The target is a putative quinol monooxygenase from Plasticicumulans sp.

Target sequence: MLTVIARIEARPEFAACLKQAMLALLAPTRAEPGCLAYELLESSDDPALIFFHERWADRDALEAHWQSAHLLAYRDATKGWIDRRELTVLRPVEP

Starting nanobody, numbered sequentially along the chain: QVQLQESGGGLVQAGGSLRLSCAASEHTDNILTVGWFRQAPGKEREFVAAIEVFGGDTYYADSVKGRFTISRDNAKRTQYLQMSSLKPEDTAVYYCAAGEHFSTRPTPEGYAYWGQGTQVTVSS

Structure prediction before any mutation:
Amino acid sequence: MLTVIARIEARPEFAACLKQAMLALLAPTRAEPGCLAYELLESSDDPALIFFHERWADRDALEAHWQSAHLLAYRDATKGWIDRRELTVLRPVEP
Amino acid sequence: QVQLQESGGGLVQAGGSLRLSCAASEHTDNILTVGWFRQAPGKEREFVAAIEVFGGDTYYADSVKGRFTISRDNAKRTQYLQMSSLKPEDTAVYYCAAGEHFSTRPTPEGYAYWGQGTQVTVSS
Repeated sequence: MLTVIARIEARPEFAACLKQAMLALLAPTRAEPGCLAYELLESSDDPALIFFHERWADRDALEAHWQSAHLLAYRDATKGWIDRRELTVLRPVEP
Repeated sequence: QVQLQESGGGLVQAGGSLRLSCAASEHTDNILTVGWFRQAPGKEREFVAAIEVFGGDTYYADSVKGRFTISRDNAKRTQYLQMSSLKPEDTAVYYCAAGEHFSTRPTPEGYAYWGQGTQVTVSS
């Protein structure tokens, strides 16, 4: 089981349309095999600071997501609206 | 354990070209990004270029945009830096790097694996 945190800083003038495109990503992503959770979050203080918080069954499911048509189309449409993007893949700490 | 090995460095005249290569000794399932950094004497290690392993998007420092091209052959686990229109200020040790964390503003701290470096010297 893997957790993904994606931190996205939108160009402020595009924050609203970026979030519209991000909302459209939720349903097709949640339907993917191995998607356990897929949440879109925003900073309480900064409408241009947006997060995805994701859980995936395994690395294969996550890599299939990264190659999915809906994600690739989203990235092509939105790349000019983003100032900074960071992505971290995490696993539970084991005893 | 992943080990990175650079090759292709050397001495070249200003305006010339070099291609750097970096091969991984073993596959690793958790690499998201590969890239190149460089360090001139007396300066901090600085970002040059990066490529996402999935999707293939590329990122460049402003100082090299239009002159350098990063690419990756996933089957060979090898990334390349094609350097063209070289200038004396490109003289540095060039380091290959691989990371498990992705950022559109890469820093050395975001990369877990490093090569030993290859010297590039551009004479005027």

All structures and outcomes here are computed predictions, and none has been checked by experiment.

## Step 1: I31E+H101Y

In the starting binder, I31 in CDR1 only grazed the target's R59, while H101 in CDR3 lay against the target's E86 and hydrogen-bonded to T88. Predicted affinity following I31E+H101Y decreased, so the starting design remained the reference, the best design so far.

E31 made a backbone hydrogen bond to R59, and Y101 bonded to E86 but not T88. Losing the T88 bond is a doubtful explanation, since later variants did without it at no apparent cost.

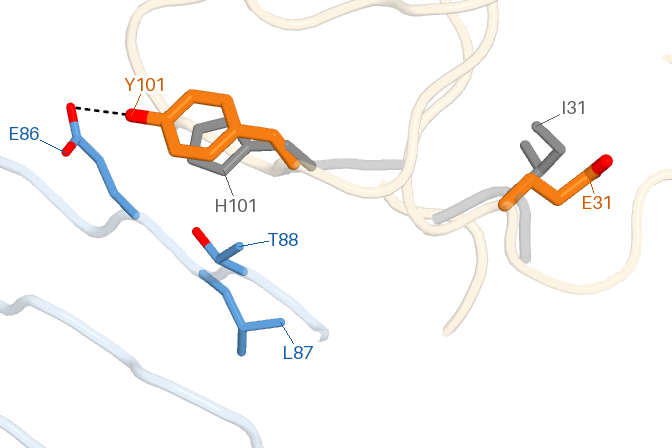
H101Y and I31E near the target's E86, L87 and T88, with old side chains in gray, new ones in orange and target residues in blue. The close-ups each come from a single predicted structure, whose polar contacts are dashed; the text goes by what most predictions agree on, which may be fewer bonds.

## Step 2: L32F+F102L

The binder's L32 rested on the target's W66. Its F102 leaned against the target's R85 and shared a backbone hydrogen bond with L87. With L32F+F102L in the binder, modelled affinity fell.

F32 reached the target's R59 and V89 as well as W66. L102 kept the backbone bond and moved its packing from R85 to L87. The ring at 32 may have been too bulky despite its wider reach, though neither mutation was tried alone.

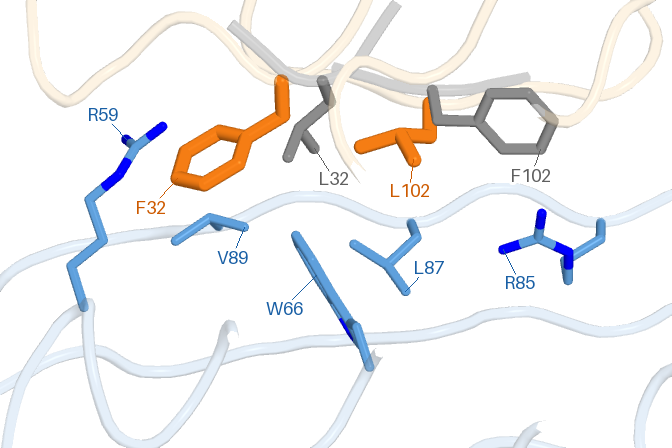
L32F and F102L with the target's R59, W66, R85, L87 and V89.

## Step 3: I31D+L32F

Both mutations fell in CDR1, where I31 brushed the target's R59 and L32 sat against W66. The target was predicted to find this variant a looser partner.

D31 found no lasting contact, F32 touched the target's W66 and L87, and the binder shifted. CDR1 picked up contacts elsewhere, but CDR3 lost its hydrogen bonds to the target's L87 and T88. Repositioning one loop may have pulled the other out of register.

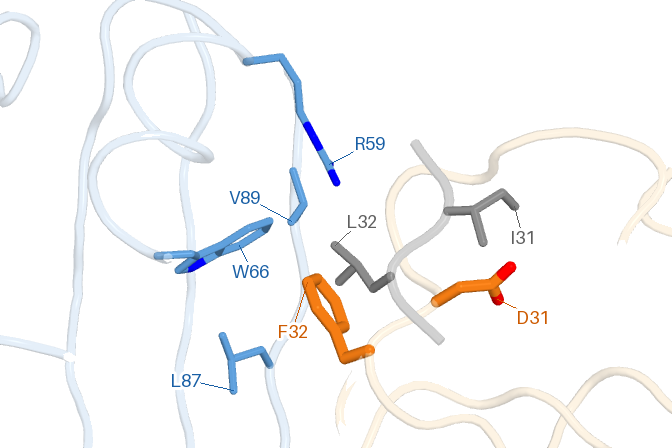
L32F and I31D with the target's R59, W66, L87 and V89.

## Step 4: I31L+E52R+R105Y

Beyond I31's slight contact with the target's R59, more was involved here. E52 in CDR2 formed salt bridges with the target's R75 and R85, and R105 in CDR3 bonded to the backbone of the target's D83 while lying against R84. The computed verdict on I31L+E52R+R105Y was strongly unfavorable.

The variant could not be placed reliably on the target. E52R is the natural suspect, because it put a positive charge where an acid had paired with arginines.

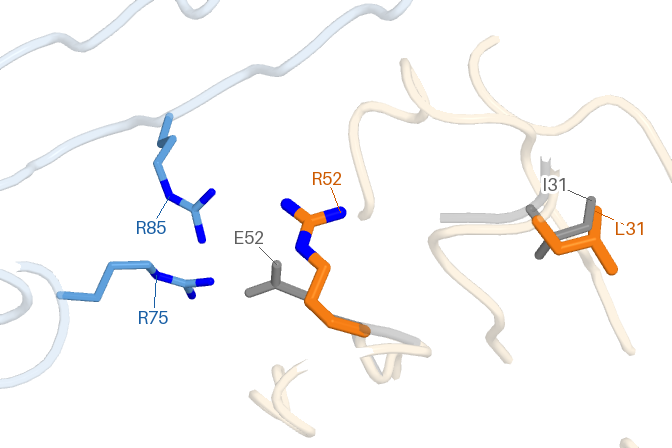
E52R and I31L, laid onto the earlier design's pose, with the target's R75 and R85.

## Step 5: E52W+H101L+R105D

The binder's E52 bridged the target's R75 and R85, H101 met E86 and T88, and R105 sat beside the like-charged R84. After these mutations, the target was expected to be bound worse than by the reference.

D105 formed a salt bridge with the target's R84, and L101 rested on T88. W52 touched the target's W66 but gave up the pairing with the arginines, which probably outweighed the new salt bridge.

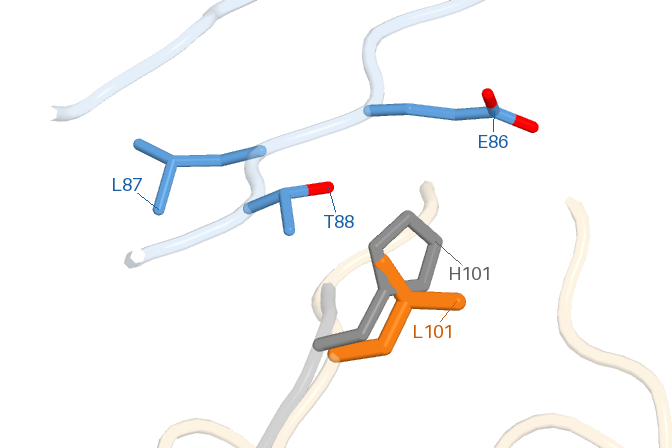
H101L with the target's E86, L87 and T88.

## Step 6: N30A

N30 in CDR1 made only glancing contact with the target's R59. Predicted affinity following N30A was about the same, and the reference was kept.

A30 touched R59 just as lightly, suggesting that the asparagine contributed little in this design.

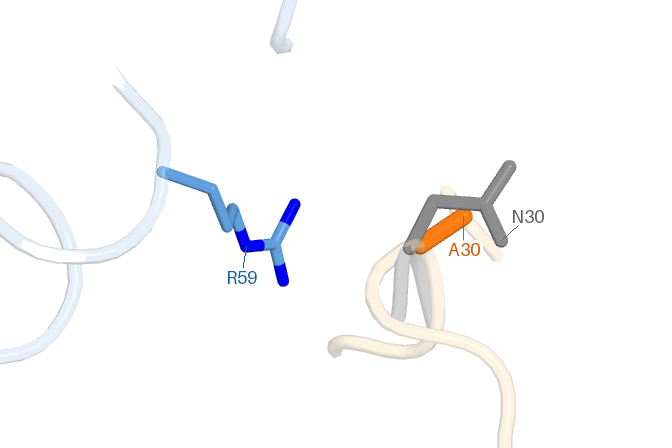
N30A beside the target's R59.

## Step 7: L32I+G55I+R105H

The binder's L32 lay on the target's W66, G55 in CDR2 had no regular partner, and R105 contacted the target's D83 backbone and R84. With L32I+G55I+R105H in place, predicted affinity rose, and this variant became the reference.

I32 touched the target's W66, L87 and V89, while I55 settled against W66 and R75. H105 stayed against R84 without arginine's full positive charge. The binder also gained backbone hydrogen bonds, from I31 to the target's R59 and from E100 to V89. Added nonpolar packing and reduced repulsion are both plausible causes, but the credit cannot be divided.

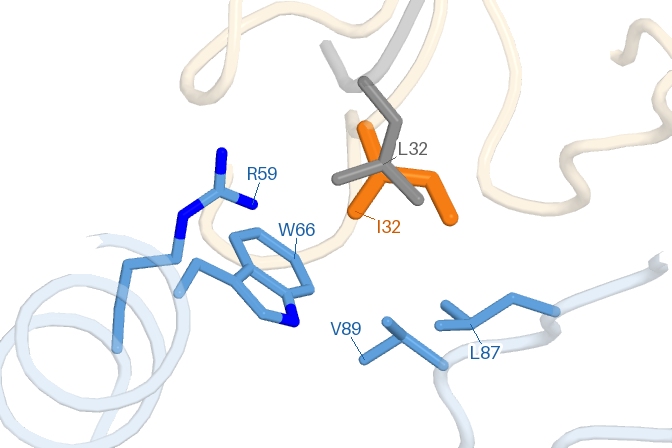
L32I with the target's R59, W66, L87 and V89.

## Step 8: D29S+T104A

The binder's D29 lay against the target's R59 and made a backbone hydrogen bond to it. T104 nestled against the target's R85, holding its backbone through both main chain and side chain. With D29S+T104A engineered in, the binder was modelled as a much looser partner.

S29 and A104 kept their backbone bonds, but the side-chain contacts went, as did the binder's contacts with the target's V89. Alanine lacks threonine's hydroxyl, which may have anchored CDR3, although D29S could share the blame.

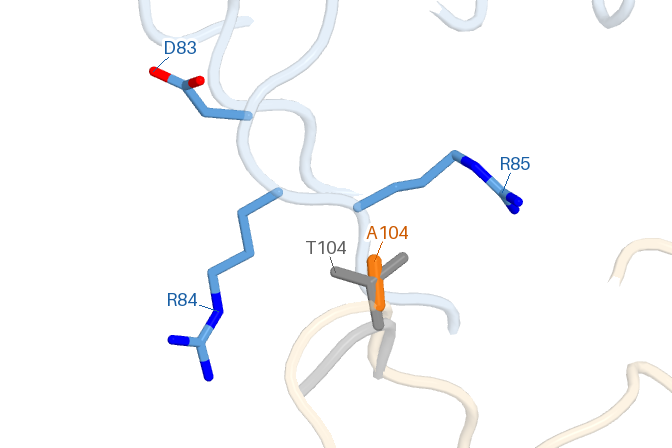
T104A with the target's D83, R84 and R85.

## Step 9: I55V+G110N

The binder's I55 rested on the target's W66 and R75, and G110 in CDR3 made no consistent contact. The prediction for I55V+G110N was favorable, and both mutations joined the reference.

V55 kept the same partners, and N110 found none, so the contacts do not explain the gain. Valine may have fitted more comfortably, or replacing glycine may have steadied the loop.

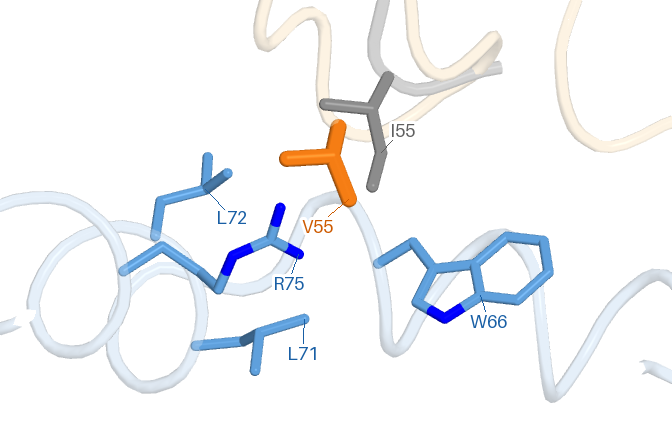
I55V with the target's W66, L71, L72 and R75.

## Step 10: F54L+Y59K+S103P

The binder's F54 lay across the target's E63, W66 and Q67. Its Y59 hydrogen-bonded to the target's R85, and S103 skimmed R84, R85 and E86. Following these mutations, the target was predicted to be bound far worse than by the reference.

No trustworthy binding geometry emerged. Each change offered a possible cause: leucine removed an aromatic face from the target's helix, lysine brought positive charge toward R85, and proline constrained a stretch of CDR3 that bonded through its backbone.

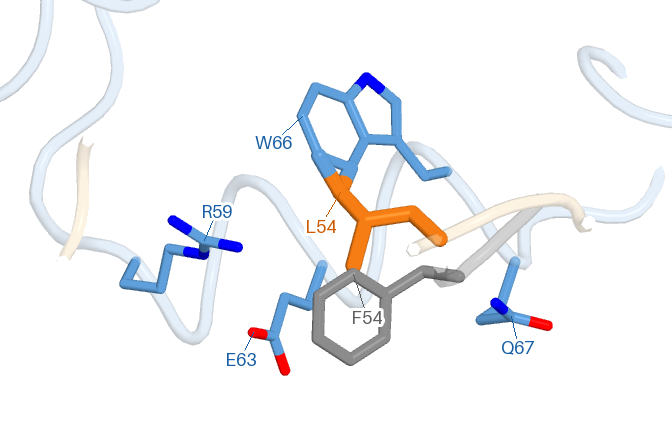
F54L with the target's R59, E63, W66 and Q67.

## Step 11: H101K

The binder's H101 still lay against the target's E86 and hydrogen-bonded to T88. Computed affinity following H101K was roughly maintained, and the reference did not change.

K101 only brushed the target's L87 and T88 and formed no salt bridge with E86. The histidine's contacts were apparently dispensable in this design.

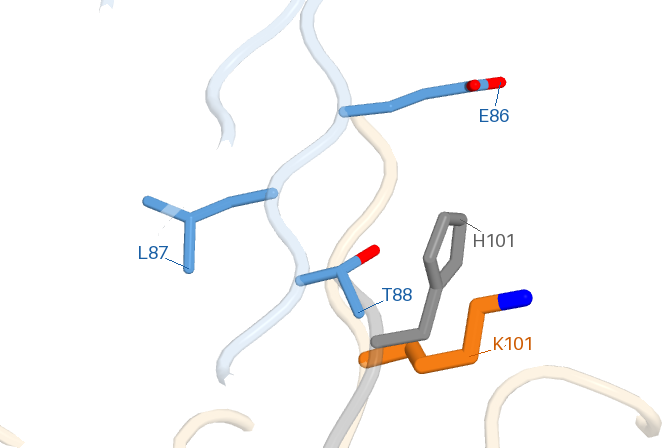
H101K with the target's E86, L87 and T88.

## Step 12: V55T+F102M+T104H

The binder's V55 touched the target's W66 and R75. F102 and T104 both leaned on the target's R85, with backbone bonds to L87 and R85 respectively. When all three were replaced, predicted affinity fell sharply.

T55 touched the target's W66 and L72, M102 lay against L87, and H104 against R84 and R85. The main-chain pairing survived, but threonine's extra bond to the R85 backbone disappeared, as in step 8. That shared loss points to T104, though a polar group at 55 may also have hurt.

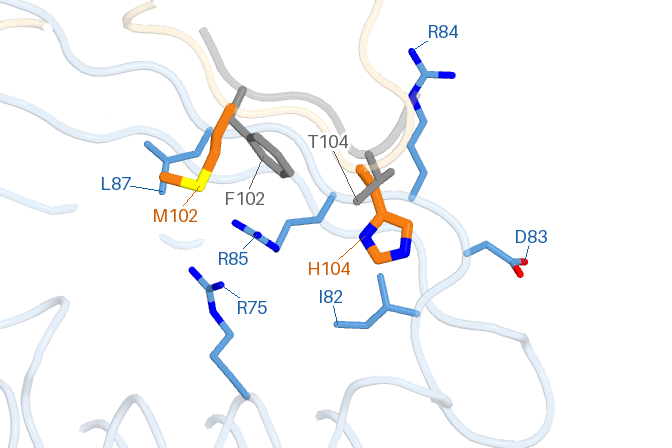
T104H and F102M with the target's R75, I82, D83, R84, R85 and L87.

## Step 13: Y59E

The binder's Y59 offered a hydrogen bond to the target's R85. With Y59E, the target was expected to find the binder a looser partner.

An acid near an arginine looks attractive, but E59 made no stable contact, and the binder's E52 lost its salt bridges to the target's R75 and R85. New contacts from the binder's T28 and F54 did not compensate. The tyrosine may have helped organize this charged cluster.

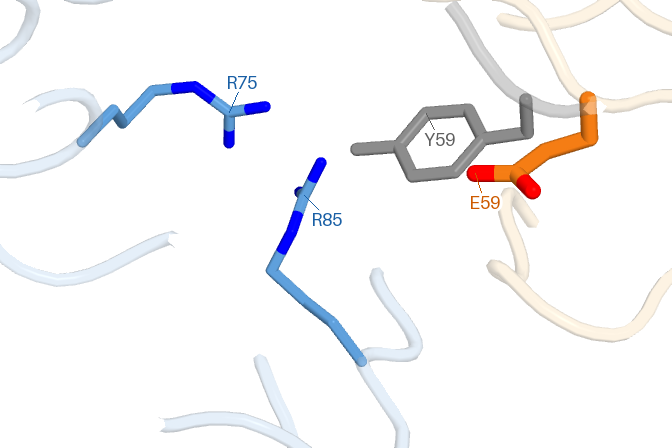
Y59E with the target's R75 and R85.

## Step 14: H101S

This step returned to the binder's H101, which contacted the target's E86 and T88. The modelled effect of H101S was about neutral, so histidine stayed.

S101 simply rested against the target's T88. With both a long charged residue and a small polar one tolerated, this position seemed to matter little at this stage.

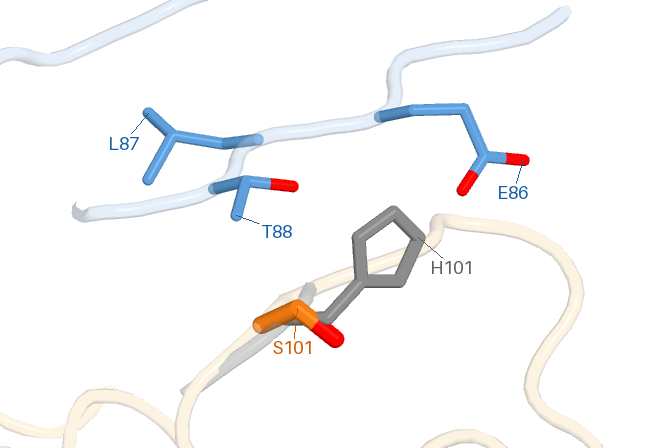
H101S with the target's E86, L87 and T88.

## Step 15: F102I

The binder's F102 leaned on the target's R85 while its backbone bonded to L87. Following F102I, the target was predicted to be bound better than by the reference, and the mutation was carried forward.

I102 kept the backbone bond and packed against L87 itself, while the binder's V55 moved from the target's W66 to L72. Leucine and methionine had also reached L87, but in weaker variants carrying other mutations. Isoleucine branches close to the backbone and favors an extended chain, which may have suited pairing with the target's strand.

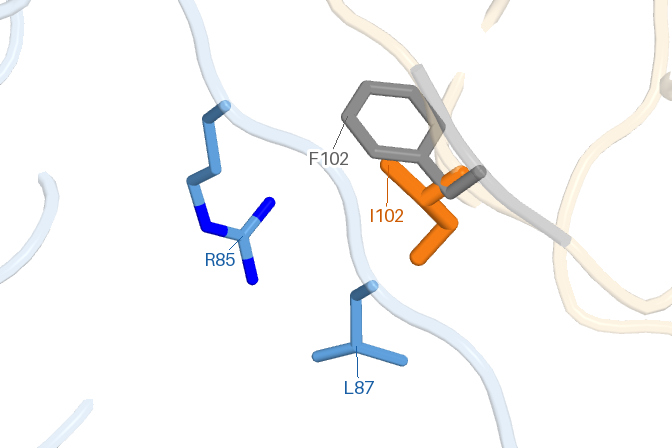
F102I with the target's R85 and L87.

## Step 16: V55I+H101K

In the new reference, V55 touched the target's L72 and R75, and H101 hydrogen-bonded to the target's E86, T88 and the backbone of L87. Predicted affinity following V55I+H101K decreased.

I55 added contact with the target's W66, but K101 only grazed the strand, and the binder's S103 lost a hydrogen bond to E86. H101K had been neutral in step 11, so either histidine now mattered more or the larger residue at 55 fitted less well.

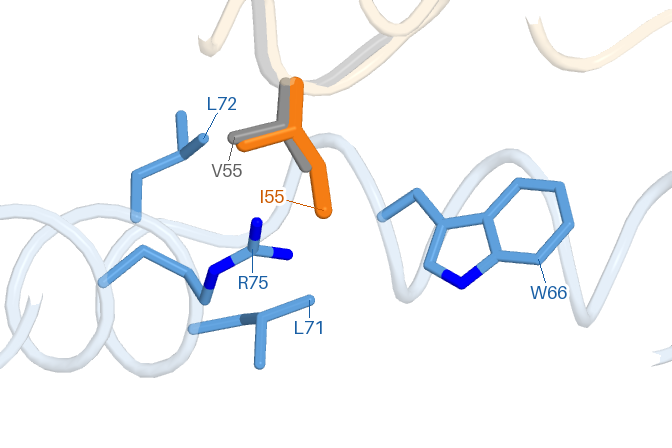
V55I with the target's W66, L71, L72 and R75.

## Step 17: V34T

V34 in CDR1 had no persistent contact with the target. With V34T in the binder, computed affinity roughly held, and the mutation was not kept.

T34 also stayed clear of the target. A swap of similar shape away from the interface probably disturbed little.

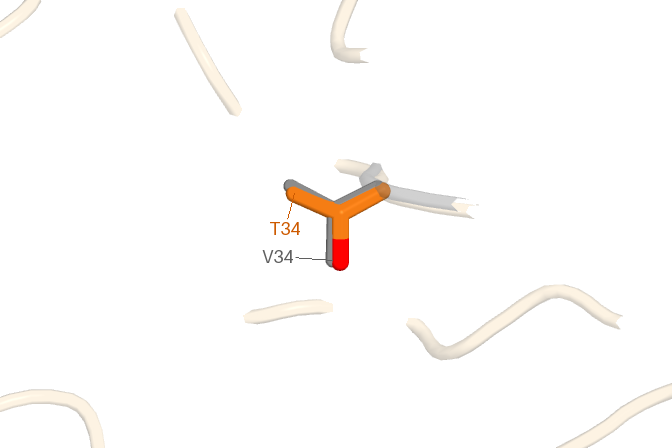
V34T, with no target residue close enough to be drawn.

## Step 18: N30D+H101V+S103D

The binder's N30 now lay against the target's R59 and hydrogen-bonded to it. H101 bonded to the target's E86, L87 and T88, and S103 to E86. The predicted effect of N30D+H101V+S103D was unfavorable.

D30 and V101 kept only faint contacts. D103 gained a salt bridge with the target's R84 but also sat close to the negatively charged E86. That repulsion and the lost hydrogen bonds likely outweighed the gain.

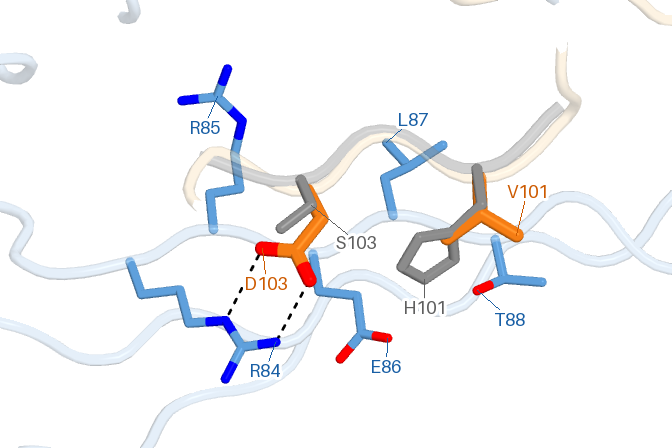
S103D and H101V with the target's R84, R85, E86, L87 and T88.

## Step 19: I32L+F54V+D57K

The binder's I32 touched the target's W66, and F54 covered E63, W66 and Q67. D57 formed a salt bridge with the target's R75 and lay against K79. After these mutations, the target was expected to be bound worse than by the reference.

L32 added the target's V89, and V54 kept the same partners with a smaller side chain. K57 lost the salt bridge, and the binder's V55 slipped from the target's L72 and R75 to W66. Reversing the charge beside R75 and K79 is a likely cause, though it was not isolated.

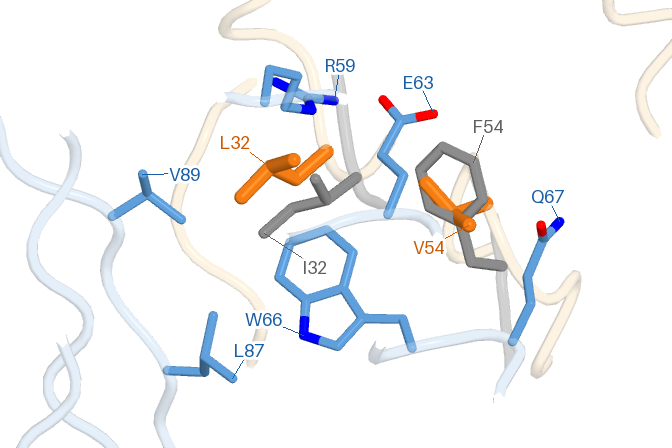
F54V and I32L with the target's R59, E63, W66, Q67, L87 and V89.

## The final design and what the target wants

The best design came from step 15 and carried L32I+G55V+F102I+R105H+G110N. It was predicted to bind far better than the start, with a confidently modelled interface.

Final sequence: QVQLQESGGGLVQAGGSLRLSCAASEHTDNIITVGWFRQAPGKEREFVAAIEVFVGDTYYADSVKGRFTISRDNAKRTQYLQMSSLKPEDTAVYYCAAGEHISTHPTPENYAYWGQGTQVTVSS

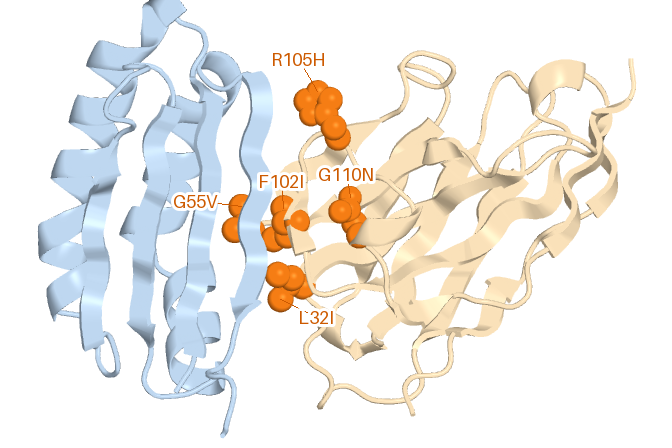
The whole final complex, with the target in pale blue, the binder in pale orange and side chains that differ from the start as orange spheres.

The predictions favor a CDR3 that pairs backbone to backbone with the target's strand at R85 and L87. Isoleucine at binder position 102, against the target's L87, was the only improvement traced to a single mutation. Threonine at 104 seems worth keeping for its extra bond to the R85 backbone, since both variants lacking it did far worse. Position 101 was tolerant earlier, but the final design used H101 and S103 for hydrogen bonds along the strand. Histidine at 105 avoided a full positive charge beside the target's R84.

Against the target's helices, the predictions favor compact branched residues at binder positions 32 and 55, with isoleucine on the target's W66 and valine on L72 and R75. The aromatic F54 covered the target's E63, W66 and Q67, and N30 bonded to R59. The target's basic patch appears to want acids at 52, facing R75 and R85, and at 57, facing R75, with tyrosine retained at binder position 59.

The changes to avoid, mostly inferred from combined mutations, are positive charges facing that patch, phenylalanine at 32, and an acid or proline at 103. Glutamate at 59 lowered predicted affinity on its own. A new contact was often not enough, especially when it came at the cost of the existing salt bridges or the hydrogen bonds along the strand.